User: The target is the Veg protein from an unclassified Mycoplasma.

Target sequence: MNITKIKNMLEENASKNVRFKFNGNRNQTEEFNGKIINTYKYLFVVKPNDTGIKRSFTYTDILIGNLEIHFED

Starting nanobody, numbered sequentially: QVQLQESGGGLVQAGGSLRLSCAVSGSFSSIADVDWYRQAPGKQRELVASLSENGRTDYADSVKGRFTITRDNAKNTVYLQMNSLKPEDTAVYYCHAIGPPSPRGGKAVDYWGQGTQVTVSS

In silico complex, binder last:
């Protein structure tokens, strides 16, 4: 999987409510539900359901496994 | 480095209008999303209006038809026109921007203004 394929995948699933798993340092894990609302050249923007405060991530975060996105219910 | 400064807040009677400004210092071309949030005392900060890089807008249901977000690239400024104001609109309004990755790394960054108070009296 490469950056272009990741970006296309996110675009195809824009506005869907999905689960995000962010793997922080020292085995800390943050999980939240939210929507992908914008996909830009270097970054994409998500809106978490619980906070409603937009967050951004890079496509590299997915490529290296720091951010996981689960589209299935 | 990008800084955001809000202005245009104040005291207004219900039914009135205000226009908030968010002046962007630094490179405006490095900004992807610009948003307005608001936070009333004791409440969670909420997204009010959103303007994407390609000009797409989105609004909270509570403000649709009354608020309009616009961008003036020549002035490096984003505006929130607020019409038909209600007491429920009383809050501190914050400008928020999302930009490309930091020069120090590949992590995307976001920016917040200091906020501007809007008070709507009945």
């Amino acid at each position: 999987m490469n950056i272009t394929k990741i970006k296309n995948m996110l675009e195809e699933n824009a506005s869907k409510n999905v689960r995000f798993k962010f793997n922080g340092n020292r085995n800390q894990t943050e999980e939240f539900n939210g929507k992908i609302i914008n996909t830009y050249k270097y970054l994409f923007v998500v809106k978490p359901n619980d906070t409603g405060i937009k967050r951004s991530f890079t496509y590299t975060d997915i490529l290296i496994g720091n951010l996981e996105i689960h589209f299935e219910d | 480095q990008v800084q955001l400064q809000e202005s245009g807040g104040g005291l207004v009677q219900a039914g009135g209008s205000l226009r908030l400004s968010c002046a962007v210092s630094g490179s405006f071309s490095s900004i992807a999303d610009v948003d307005w949030y608001r936070q009333a005392p004791g409440k969670q900060r909420e997204l009010v209006a959103s303007l994407s890089e390609n000009g797409r807008t989105d609004y909270a249901d509570s403000v649709k038809g009354r608020f309009t977000i616009t961008r003036d690239n020549a002035k490096n400024t984003v505006y929130l026109q607020m019409n038909s104001l209600k007491p429920e609109d009383t809050a501190v309004y914050y400008c928020h921007a999302i930009g490309p990755p930091s020069p120090r790394g590949g992590k995307a960054v976001d920016y917040w203004g200091q906020g501007t108070q809007v008070t709507v009296s009945s």

Expert: All structures and outcomes here come from computational prediction and are untested by experiment.

User: Round 1 mutates the nanobody with D33V, S50P, S52N and I98V. What happens?

Expert: The variant severely underperforms in silico, with no reliable pose. In CDR1, D33 hydrogen-bonds to target N38 and Y40 and forms a salt bridge with target K54, which CDR2's S50 also hydrogen-bonds. Valine and proline side chains can do neither, a plausible cause.

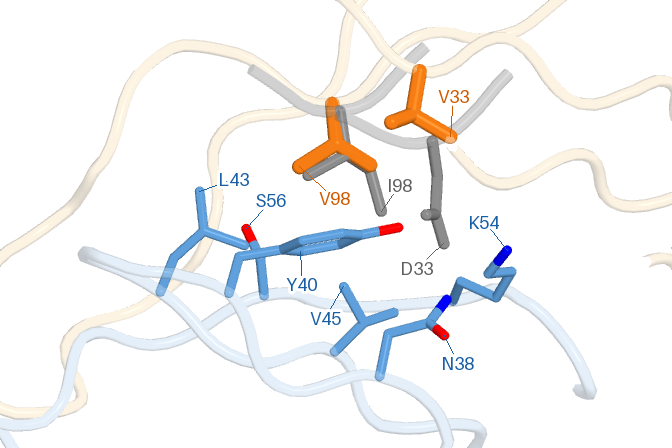
D33V and I98V overlaid on the earlier pose near target Y40, V45 and K54, with old side chains gray, new ones orange and target residues blue. In every panel, a dashed line is a polar contact in that particular model; the discussion ignores those that don't recur across predictions.

User: What about A32I in CDR1 with A108Y in CDR3?

Expert: They are predicted to impair binding greatly, leaving the placement uncertain. The alanines rest against target Y40 and L43 respectively, where bulkier replacements may not fit.

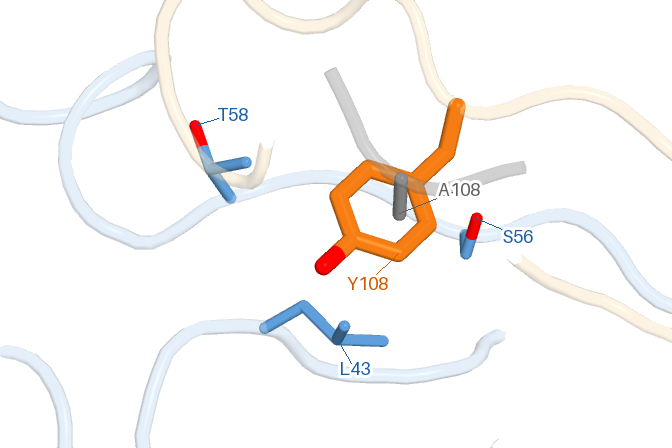
A108Y beside target L43, S56 and T58.

User: And D35S, E53R, R56K and I98V?

Expert: This set is predicted to be very harmful, and no dependable pose emerges. It removes CDR1 D35's salt bridge to target K54, reverses a CDR2 charge beside target Y40 and shortens CDR3's contact with target L43, V45 and S56. Any could contribute.

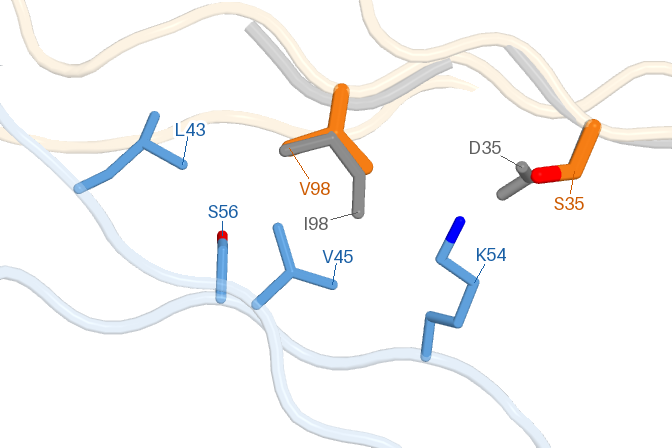
I98V and D35S overlaid on the earlier pose near target V45 and K54.

User: Round 4 tries D33T, E53M, P101L and A108M.

Expert: Affinity is expected to fall sharply, with no trustworthy pose. Threonine cannot keep D33's salt bridge to target K54, and CDR3's P101 against target Y42 and T58 is also replaced. The starting design remains the running best.

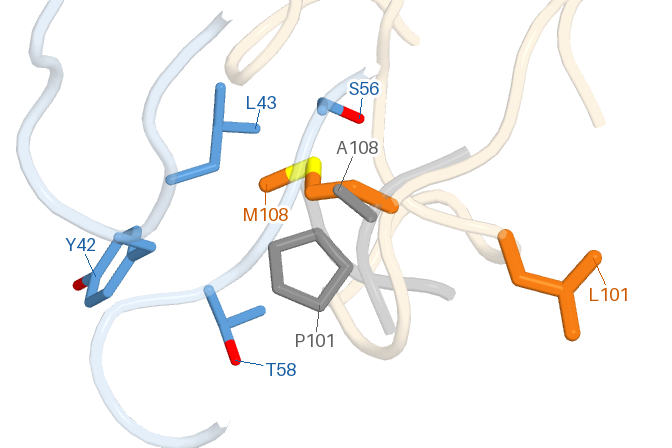
A108M and P101L overlaid on the earlier pose near target Y42, L43 and T58.

User: How do D33E and I98L fare?

Expert: They are predicted to improve binding and become the running best. E33 preserves the hydrogen bonds to target N38 and Y40 and the salt bridge to K54. L98 trades target L43 and S56 for K54 and R55, keeping V45, while binder A32 picks up target L43. Retaining the acid while reshaping nearby packing may explain the gain.

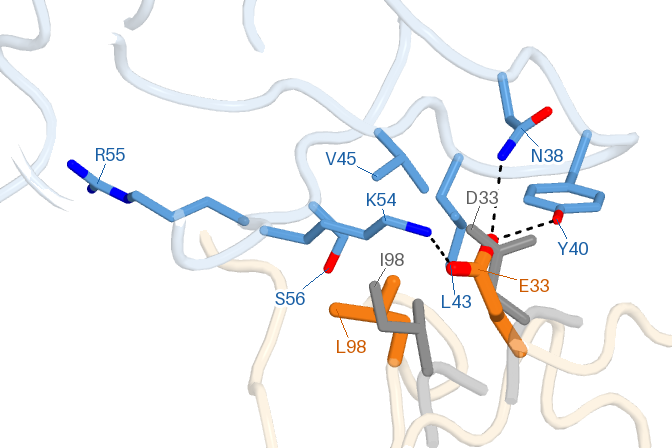
D33E and I98L among target N38, Y40, V45, K54 and R55.

User: Next come S30T, H96Q, G99D and P100F.

Expert: Together they are predicted to be harmless, without clear benefit, so the running best stands. In CDR3, F100 lies against target Y40, Y42 and L43, where proline only grazed L43, and Q96 bonds to target K54's backbone. Binder L98 loses that lysine, perhaps offsetting these additions.

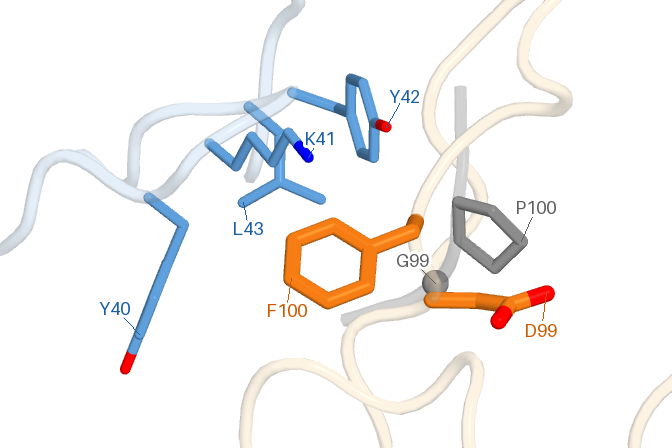
P100F and G99D near target Y40, Y42 and L43.

User: What do S50T and D110M do?

Expert: The pair is predicted to weaken binding. T50 retains the hydrogen bond to target K54, and CDR3's M110 leans on target R55, which aspartate only brushed. Losing an acid near these basic residues may cost more than the packing returns.

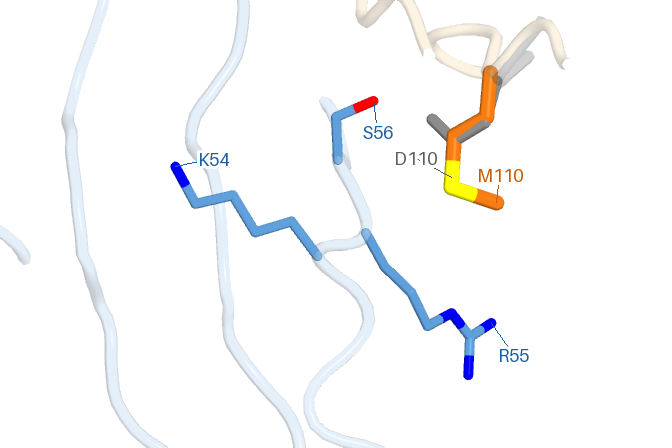
D110M beside target K54, R55 and S56.

User: Round 8 pairs E33Y with S50D.

Expert: A large drop in affinity is expected, and the pose becomes unreliable. Both original residues bond to target K54. Tyrosine gives up the salt bridge, and an acid at binder position 50 apparently cannot compensate.

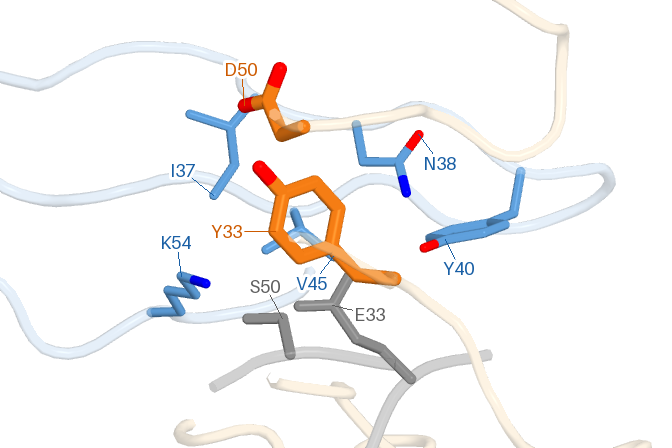
E33Y and S50D near target N38, Y40 and K54.

User: And D35Y with G106Y?

Expert: This variant underperforms badly in silico, without a credible pose. Y35 removes a salt bridge to target K54, while Y106 puts a ring where CDR3's glycine skimmed target T58 and D61. Lost charge or crowding could be responsible.

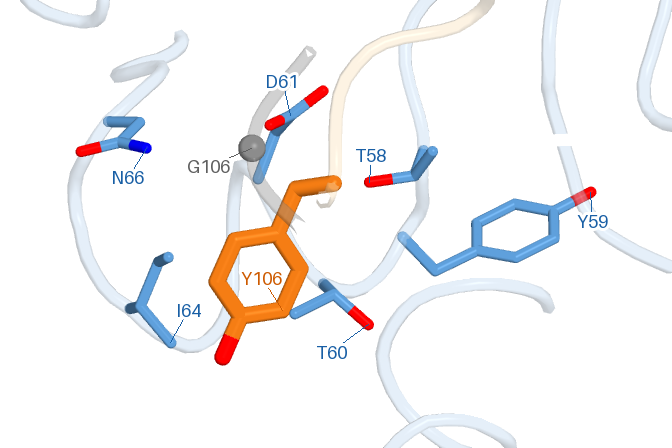
G106Y overlaid on the earlier pose near target T58 and D61.

User: What about A32Y and G106L?

Expert: They are expected to reduce affinity. Y32 meets the same target Y40 and L43 as alanine, and L106 only grazes target T58, T60 and D61. The added bulk seems to buy little.

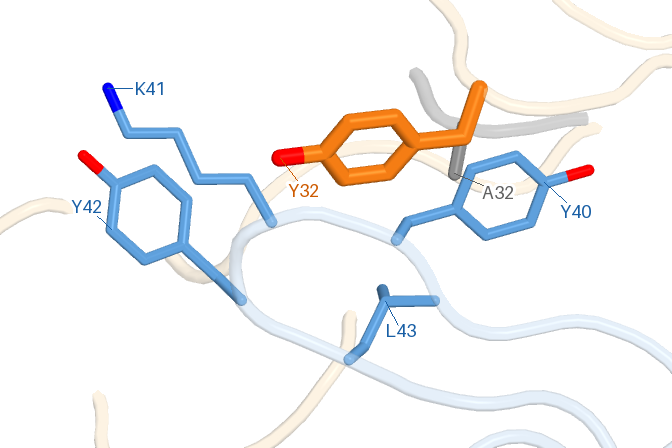
A32Y beside target Y40 and L43.

User: Round 11 brings S30N, S50K, L98I and P101L.

Expert: The prediction is much weaker binding, in a different pose. K50 loses serine's hydrogen bond to target K54, possibly through like-charge repulsion. I98 makes only glancing contacts, and L101 moves from target T58 to Y40, L43 and S56.

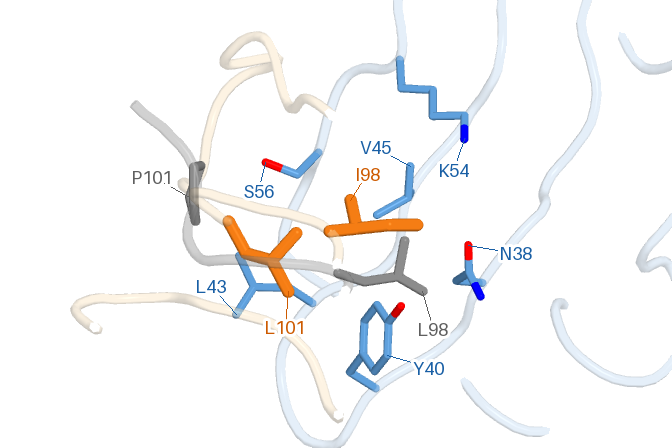
L98I and P101L near target Y40, L43 and V45, with the old binder overlaid on the new pose.

User: How about S52G and P100I?

Expert: This design outperforms the running best in silico and replaces it. I100 settles against target Y42, a suitable aromatic partner for a hydrophobic side chain. G52 largely releases target Y40, perhaps letting its CDR2 neighbor E53 form its new hydrogen bond to target K41's backbone. The gain comes despite binder D35 losing its salt bridge.

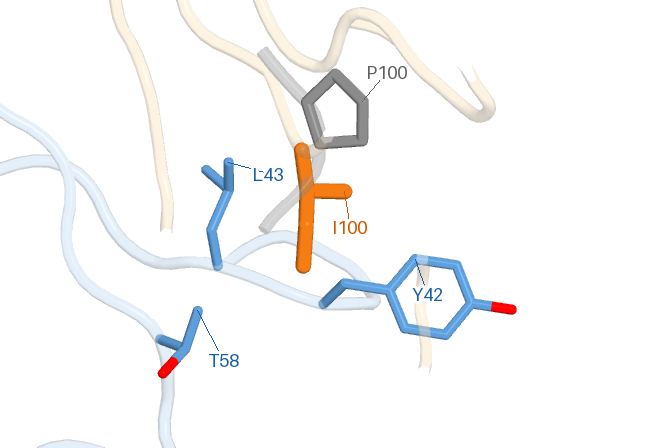
P100I near target Y42, L43 and T58.

User: Next are S30N, A32Y, E53G and V109Y.

Expert: These are predicted to impair binding. G53 bonds to target Y40 through its backbone but loses glutamate's packing there and its bond to target K41, a possible cause. Y32 again finds no new partner, and N30 and Y109 make little or no contact.

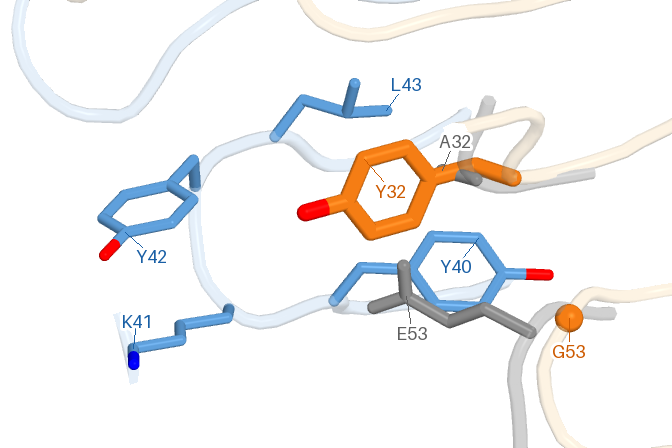
A32Y and E53G near target Y40, K41 and L43.

User: And A32F, E53I, L98M and I100L?

Expert: The combination is expected to reduce affinity substantially. I53 loses the bond to target K41, and L100 slips off target Y42. M98 extends to target K54 and R55, and F32 adds a backbone bond to target Y40, but these apparently do not cover the losses.

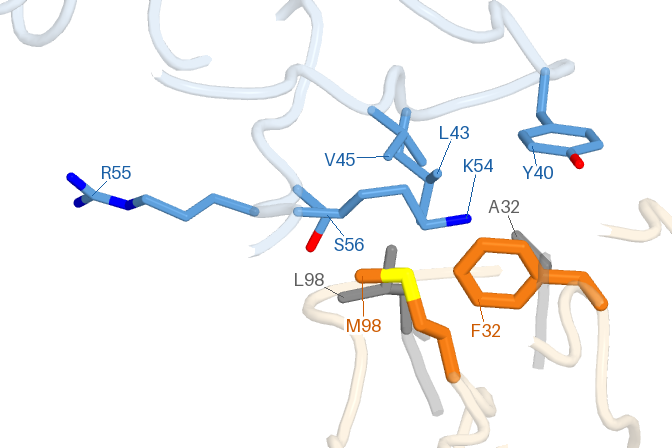
L98M and A32F near target Y40, L43, V45 and R55.

User: Round 15 tries R56G, P101E, P103G and G106I.

Expert: They are predicted to strengthen binding, giving a new running best. Binder positions 56 and 101 have no stable contact before or after. In CDR3, G103 gives up target Y42, which I106 lightly touches. Elsewhere, framework Q44 bonds to target T51's backbone and L98 regains target R55. The mutated residues' own contacts do not explain the gain.

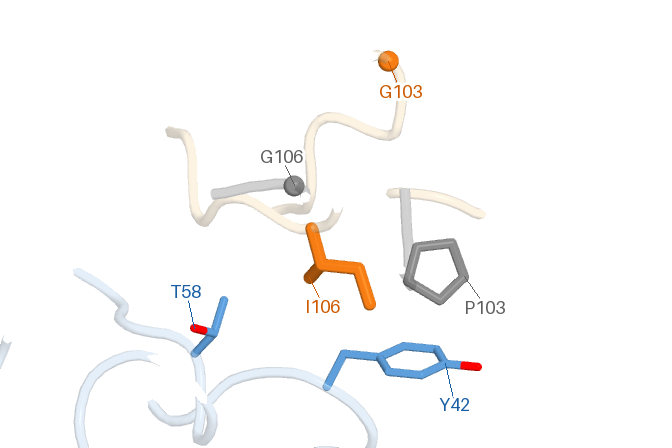
G106I and P103G near target Y42 and T58.

User: What happens with D35A and I106F?

Expert: That pair is predicted to be harmful. F106 presses more closely on target Y42 than isoleucine, but A35 removes an acid at the edge of target K54. Even that distant charge may help, though the two effects cannot be separated.

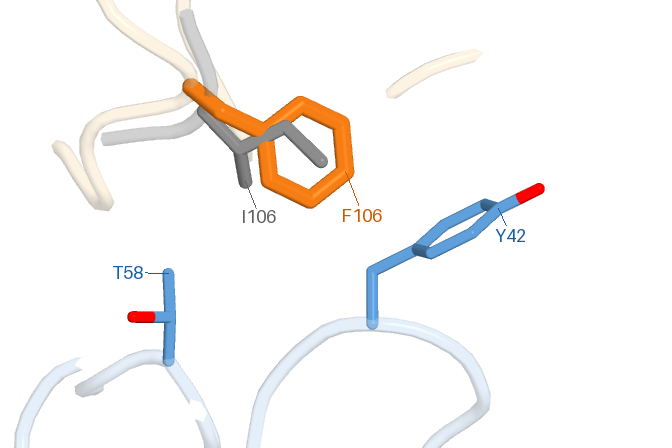
I106F beside target Y42 and T58.

User: Which design comes out on top, and what does this target want?

Expert: The round 15 design, carrying D33E, S52G, R56G, I98L, P100I, P101E, P103G and G106I, far outperforms the start in silico and has a confidently predicted interface.

Final sequence: QVQLQESGGGLVQAGGSLRLSCAVSGSFSSIAEVDWYRQAPGKQRELVASLGENGGTDYADSVKGRFTITRDNAKNTVYLQMNSLKPEDTAVYYCHALGIESGRGIKAVDYWGQGTQVTVSS

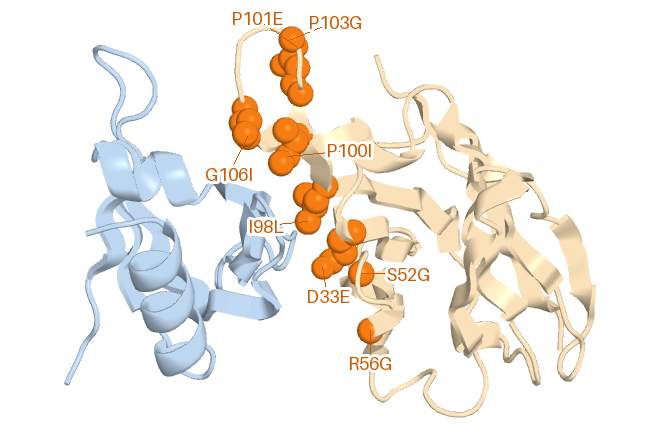
The final complex, target pale blue and binder pale orange, with changed side chains as orange spheres.

The predictions favor polar partners for target K54: an acid at binder position 33, serine at 50 and probably aspartate at 35. They favor small A32 against target Y40 and L43, and E53 reaching target K41's backbone. In CDR3, they favor hydrophobic L98 across target V45 and K54 to S56, I100 on target Y42 and L43, and small A108 against target S56 and F57. Framework Y37, R45 and W112 cover target I53, and Q44 bonds to the adjacent backbone, though these are never varied.

The predictions argue against removing acids near target K54, placing lysine at binder position 50 or enlarging positions 32 and 108. Since mutations always come in groups, these preferences remain inferences.